User: What is the target, and where does the antibody sit on it?

Advisor: It is a RelE/StbE family addiction module toxin from Bacteroidales, or possibly one domain of it. The site is mostly helical, with a small contribution from strands. The structures and outcomes discussed here are all computed, and none is measured.

User: The target sequence is MRIVWTEQAQEDMDKIYAFWHLQNAQYAVKLYNSFINEAERLLSFPQIGQLENLLQHRSENFRSLVINEHNKLIYTVEGEDIVIHMVWDCRQNPKKLIKKV

The starting antibody Fv is VH: EVQLQESGPSLVKPSQTLSLTCSVTGDSITNDGWSWIRKFPGNKLEYMGYIDSDGRTAYHPSLKSRISITRDTSKNQHYLQLSSVTTEDTATYYCANFLLNYWGEGTLVTVSA VL: DIVLTQSPATLSVTPGDSVSLSCRASQSVGVLLHWYQQKSHESPRLLIKYKTVLYSGIPSRFSGSGSGTDFTLSINSVETEDFGMYFCQQSSSLISTFGGGTKLEIK

In silico complex, binder last:
Amino acid sequence: MRIVWTEQAQEDMDKIYAFWHLQNAQYAVKLYNSFINEAERLLSFPQIGQLENLLQHRSENFRSLVINEHNKLIYTVEGEDIVIHMVWDCRQNPKKLIKKV
Amino acid sequence: EVQLQESGPSLVKPSQTLSLTCSVTGDSITNDGWSWIRKFPGNKLEYMGYIDSDGRTAYHPSLKSRISITRDTSKNQHYLQLSSVTTEDTATYYCANFLLNYWGEGTLVTVSA
Amino acid sequence: DIVLTQSPATLSVTPGDSVSLSCRASQSVGVLLHWYQQKSHESPRLLIKYKTVLYSGIPSRFSGSGSGTDFTLSINSVETEDFGMYFCQQSSSLISTFGGGTKLEIK
Repeated sequence: MRIVWTEQAQEDMDKIYAFWHLQNAQYAVKLYNSFINEAERLLSFPQIGQLENLLQHRSENFRSLVINEHNKLIYTVEGEDIVIHMVWDCRQNPKKLIKKV
Repeated sequence: EVQLQESGPSLVKPSQTLSLTCSVTGDSITNDGWSWIRKFPGNKLEYMGYIDSDGRTAYHPSLKSRISITRDTSKNQHYLQLSSVTTEDTATYYCANFLLNYWGEGTLVTVSA
Repeated sequence: DIVLTQSPATLSVTPGDSVSLSCRASQSVGVLLHWYQQKSHESPRLLIKYKTVLYSGIPSRFSGSGSGTDFTLSINSVETEDFGMYFCQQSSSLISTFGGGTKLEIK
């Protein structure tokens, strides 16, 4: 198993880092440790994230892994690959999630 | 595609101020932060400092008394000034965005009498 | 300052070999360790960010691993375009630091 971060997921991480670095650099460090370390849990437990209710109509079987109160990873299991499609801020309008995927 | 290009003098005398320009194309400089990095002879890289999207700066502590990073949003350029240079400031100078995923081509600056 | 120590200083290999480059931090940097390649007469090129995240457009023969203070860049089956300098960089402090580099050269 390996983790693959899509271009969109990497852009999401970059935007979150840029936002928090100026606001609270200590929190930005903590948050990024959490993103990478929690994603690595998927190597042992690829189905630990629940199926994403807002994307149930999609055939890809999107799952979400909650990182903290504000952030989750949206991913799929694609053979030997765990593909991270985006890093989502749960405070955003959920209709935007449906449209982005 | 974001592209960066450094420009400025290749030779500066000791005690003078080194002034470099980074010209950015492909995006507005207000959409990112911008960094200066230098590479000394012997392949040592030093992160000099940055200017954020709001114009706030942070500098390497060893350079804090001599460095200034500024920008001109109307020209889409940001600038490095390093005062009171010595021969130990001889290096290739790079501009980059805040996250260092886009780099300029670099410009060699020699400080010699 | 967080000191990053890269080893070896030079690594001589034949194309097709698989290699590992080491970066050790003087204190934990968490996942905020990044890898760059610099070929002769070129600017640095980002390869890996956040310890393990392969940057867009970088070949999958490159991978990153490690824990807090000990990091590895792996190249599976080195190609002729891979020869050059490799640097690690930490961003856990407000002002980043870089490692001293590893030169990957043809044997």

How are residues labelled?

Advisor: H: and L: mark the antibody's heavy and light chains, each numbered sequentially, and unprefixed residues belong to the target. Each variant is compared with the template, the best design so far.

User: What does L:V31R do in CDR-L1?

Advisor: The modelled interface deteriorates sharply. L:Val31 packs against Tyr32, Asn33 and Ile36 and makes a backbone hydrogen bond to Asn33. With arginine, no reliable binding arrangement emerges, perhaps because the long, charged side chain cannot fit there.

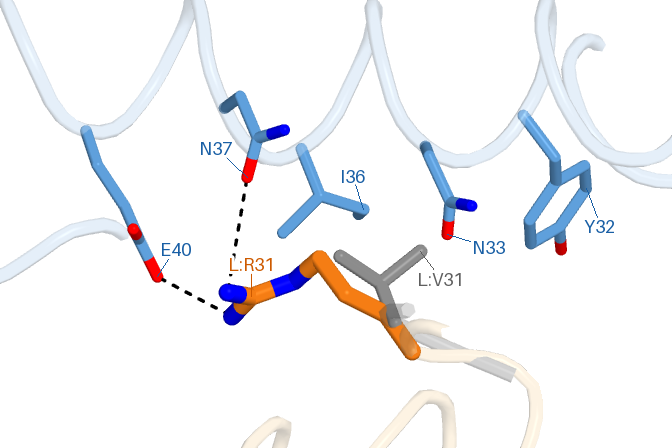
L:V31R near Tyr32, Asn33 and Ile36, with the old side chain gray, the new one orange and target residues blue. Throughout, dashed lines are the polar contacts of just the one model drawn; a bond that most other predictions lack is treated as absent in the text.

User: And L:Y50W in CDR-L2?

Advisor: The modelled interface holds steady. Tryptophan keeps the tyrosine's packing on Met13, Tyr32 and Ile36 and also reaches Gln10 and Asp14. A larger ring seems tolerated but brings no advantage, so tyrosine stays.

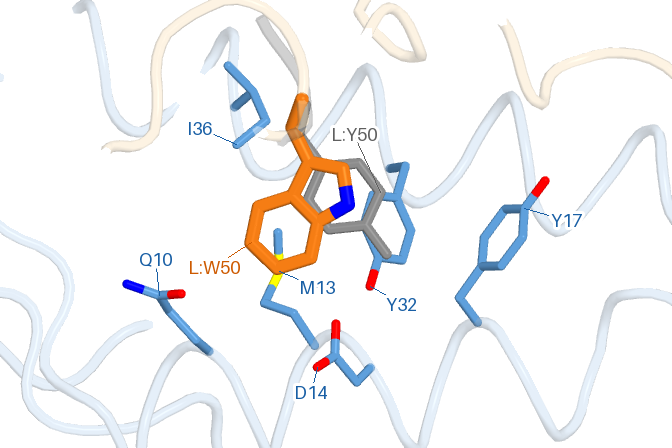
L:Y50W with Gln10, Met13, Asp14, Tyr32 and Ile36.

User: What about H:Y50A in CDR-H2?

Advisor: There is little change in the modelled interface. H:Tyr50 only grazes His21 and Leu22, so alanine, with no lasting contact, probably gives up little. The template is retained.

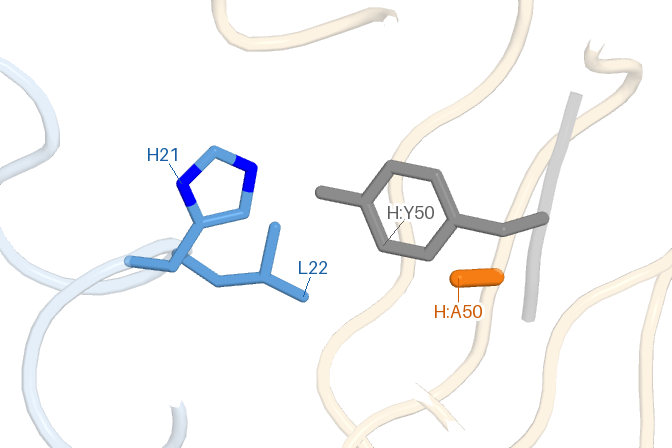
H:Y50A beside His21 and Leu22.

User: How does L:L54V fare in CDR-L2?

Advisor: It leaves the modelled interface much as it is and is not adopted. Leucine and valine both make a backbone hydrogen bond to Gln10, which apparently does not depend on side-chain length.

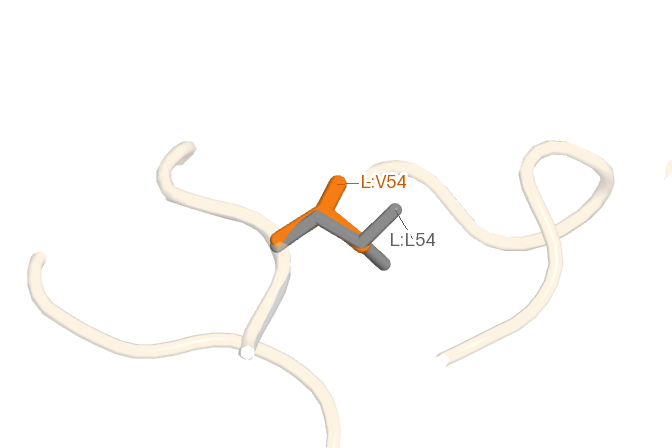
L:L54V, with no target residue close enough to draw.

User: And its neighbour, with L:V53N?

Advisor: The modelled interface deteriorates. Valine packs on Trp5 and Gln10, whereas asparagine keeps only Trp5. L:Tyr50 also loses Ile36, and L:Leu54 its bond to Gln10. A polar amide may sit poorly here and unsettle the loop.

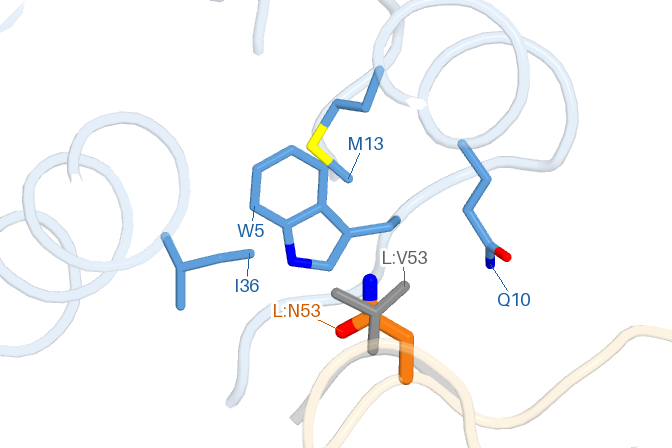
L:V53N among Trp5, Gln10, Met13 and Ile36.

User: What happens with L:L54T?

Advisor: The modelled interface is essentially unchanged, as is the template. The backbone bond to Gln10 survives with polar threonine too, suggesting that the side chain matters little.

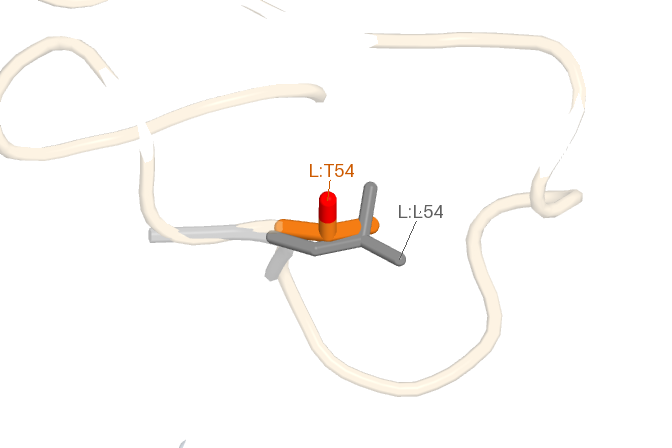
L:L54T, with no target residue within drawing range.

User: What about H:D52N in CDR-H2?

Advisor: It makes no real difference to the modelled interface. Aspartate and asparagine have similar shapes and both rest against Leu22, so the charge seems unimportant. Aspartate stays.

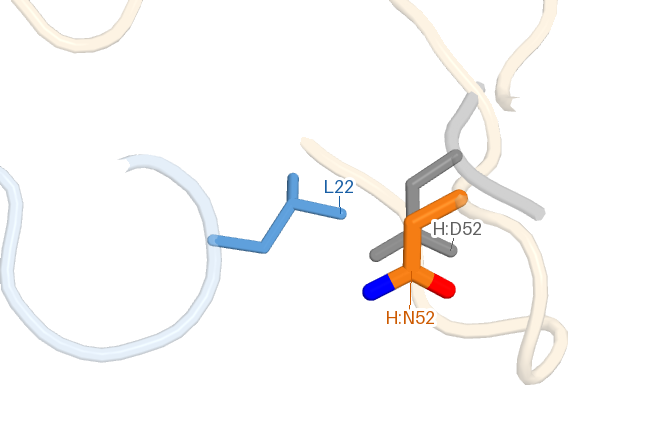
H:D52N next to Leu22.

User: What does L:V31S do?

Advisor: With serine, the modelled interface deteriorates, though less than with arginine. Serine keeps the backbone bond and adds a hydrogen bond to Asn33, but of valine's packing against Tyr32, Asn33 and Ile36, only Ile36 remains. The position appears to prefer compact nonpolar bulk.

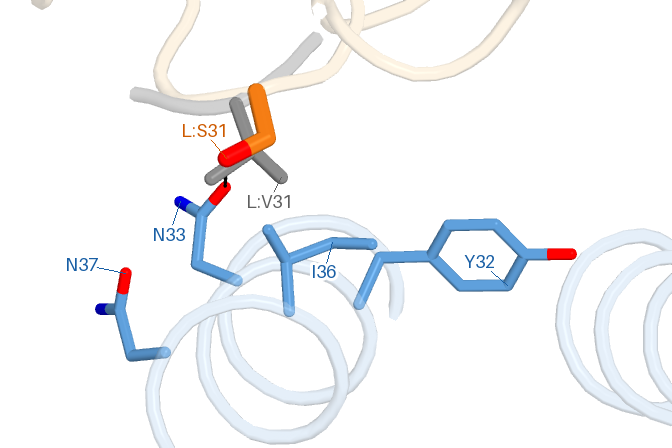
L:V31S with Tyr32, Asn33, Ile36 and Asn37.

User: And L:S91Y in CDR-L3?

Advisor: The modelled interface improves, and this variant becomes the template. Serine hardly reaches Tyr17, while tyrosine packs against it and makes a backbone hydrogen bond to it. L:Leu94 also engages His21 and Leu22. These gains seem to outweigh losing H:Phe98's contact with Tyr17 and L:Lys51's salt bridge to Glu40.

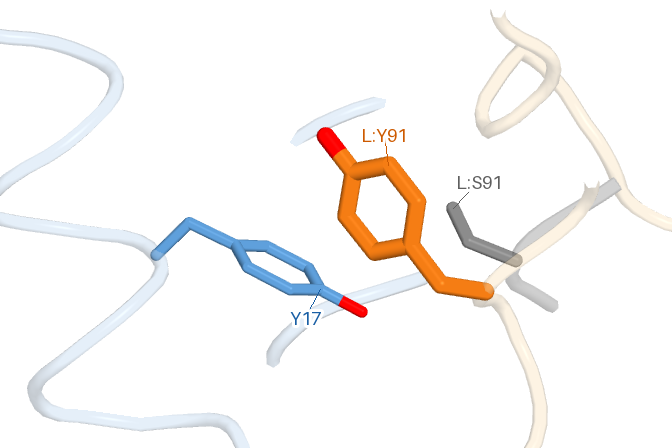
L:S91Y beside Tyr17.

User: How about L:K51R in CDR-L2?

Advisor: Here the modelled interface deteriorates, so lysine stays. In this template it only brushes Glu40, whereas arginine forms a salt bridge with it. That looks like a gain, and the contacts do not explain the result.

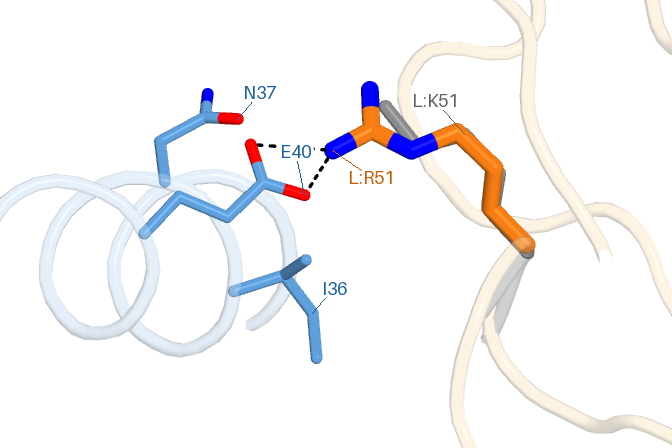
L:K51R near Ile36, Asn37 and Glu40.

User: What about H:F98T in CDR-H3?

Advisor: This substitution makes the modelled interface deteriorate. Phenylalanine lies against Ala18 and His21, while threonine keeps no consistent contact, probably because it is too short to replace the ring.

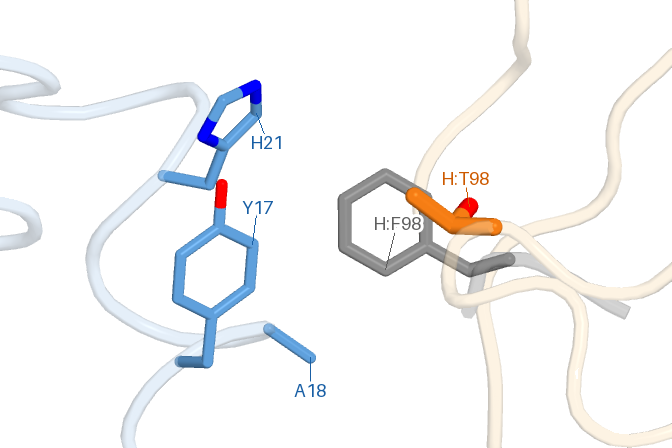
H:F98T with Tyr17, Ala18 and His21.

User: And L:Y55W in CDR-L2?

Advisor: The modelled interface improves, so tryptophan joins L:Tyr91 in the template. The old tyrosine scarcely meets Gln10, but the broader indole packs on both Gln10 and Asp14, which plausibly explains the gain. Nearby, L:Val53 trades Gln10 for Met13, L:Tyr50 gains Tyr17, and H:Leu99 gains Ala18, although L:Lys49 loses Gln10 and L:Leu94 loses Leu22.

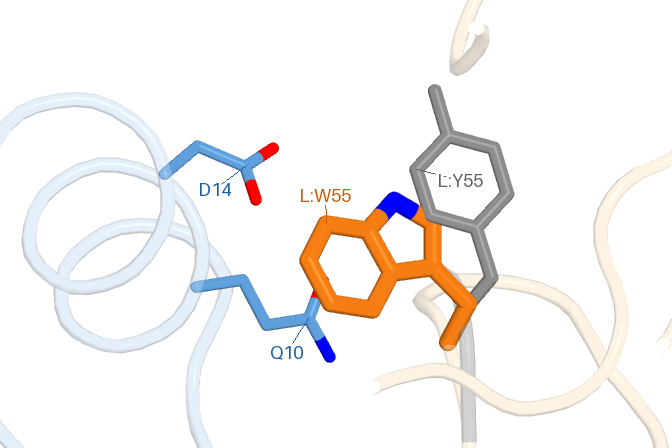
L:Y55W beside Gln10 and Asp14.

User: What does L:Y50I do?

Advisor: A large deterioration of the modelled interface follows. L:Tyr50 now packs on Met13, Tyr17, Tyr32 and Ile36 and hydrogen-bonds to Asp14. Isoleucine retains only Tyr32 and Ile36. Since tryptophan is tolerated in the starting design, the position probably needs the reach of a large aromatic side chain.

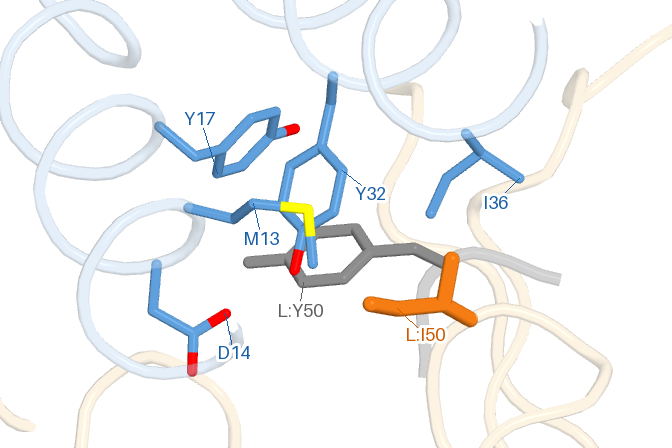
L:Y50I among Met13, Asp14, Tyr17, Tyr32 and Ile36.

User: And H:Y50K?

Advisor: The modelled interface deteriorates. Lysine exchanges the tyrosine's packing on Leu22 for packing and a hydrogen bond with His21. Elsewhere, the contacts with Ala18, Tyr17 and Met13 gained alongside L:Trp55 disappear. Alanine is neutral in the starting design, so the cause may be lysine shifting the fit more than the missing ring.

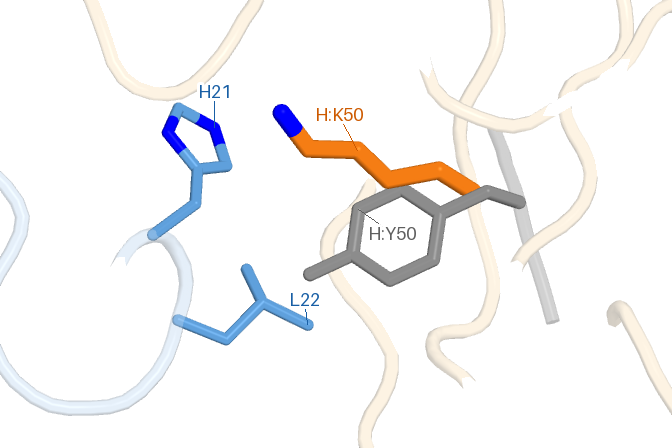
H:Y50K near His21 and Leu22.

User: How does L:L32I fare in CDR-L1?

Advisor: With isoleucine, the modelled interface improves, and the substitution enters the template. It keeps leucine's packing on Tyr17 and Val29 and adds Tyr32, while L:Tyr91 gains a backbone bond to His21. Branching closer to the backbone may suit this hydrophobic patch better.

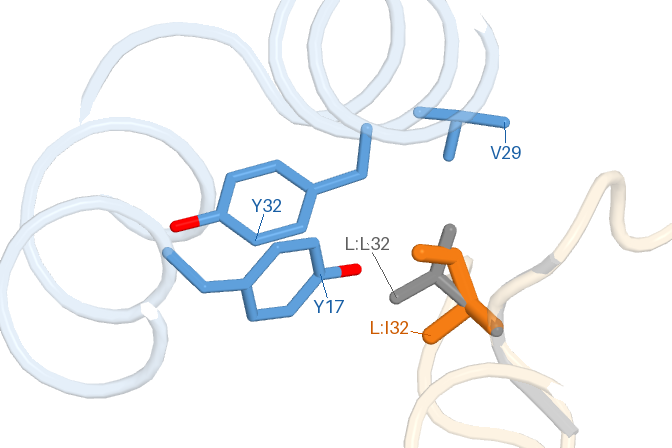
L:L32I with Tyr17, Val29 and Tyr32.

User: What about H:L99I in CDR-H3?

Advisor: The modelled interface stays about level, and leucine is kept. It packs on Asp14, Tyr17 and Ala18, while isoleucine touches only Asp14. The contacts leave it unclear why that costs so little.

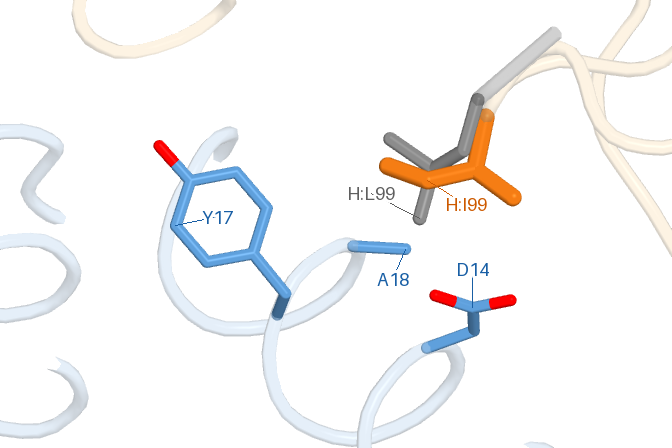
H:L99I beside Asp14, Tyr17 and Ala18.

User: Which design is best overall?

Advisor: The one carrying L:S91Y, L:Y55W and L:L32I. Its modelled interface is greatly improved over the start and is predicted with confidence.

Its sequence is VH: EVQLQESGPSLVKPSQTLSLTCSVTGDSITNDGWSWIRKFPGNKLEYMGYIDSDGRTAYHPSLKSRISITRDTSKNQHYLQLSSVTTEDTATYYCANFLLNYWGEGTLVTVSA VL: DIVLTQSPATLSVTPGDSVSLSCRASQSVGVILHWYQQKSHESPRLLIKYKTVLWSGIPSRFSGSGSGTDFTLSINSVETEDFGMYFCQQYSSLISTFGGGTKLEIK

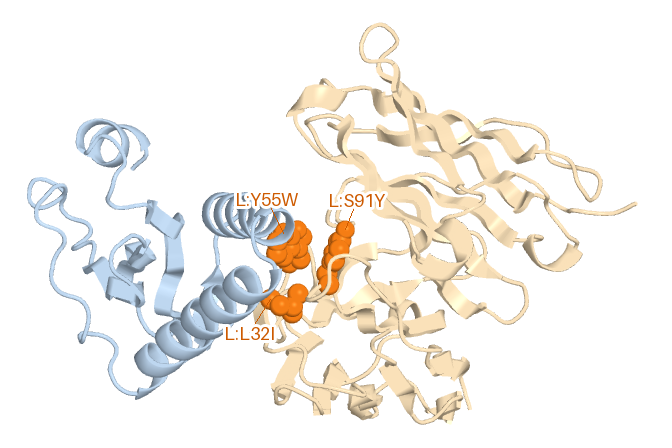
The whole final complex, with the target pale blue, the binder pale orange and side chains that differ from the start as orange spheres.

User: So what does this target want from a binder?

Advisor: The predictions favor close aromatic and hydrophobic packing along its helices, largely from the light chain. They call for a large aromatic at L:50, spanning Met13, Tyr17, Tyr32 and Ile36, with valine at L:31 and isoleucine at L:32 covering the area around Tyr32. Valine suits L:53 by Trp5, and tryptophan suits L:55 over Gln10 and Asp14. Toward His21, they favor tyrosine at L:91 and phenylalanine at H:98.

Salt bridges from L:Lys49 to Asp14 and L:Lys51 to Glu40 accompany this packing, while L:54, H:52 and H:99 tolerate the modest changes tried. The predictions argue against arginine or serine at L:31, isoleucine at L:50, asparagine at L:53, threonine at H:98, arginine at L:51 and lysine at H:50. On this surface, an added hydrogen bond or salt bridge does not by itself make a better modelled interface.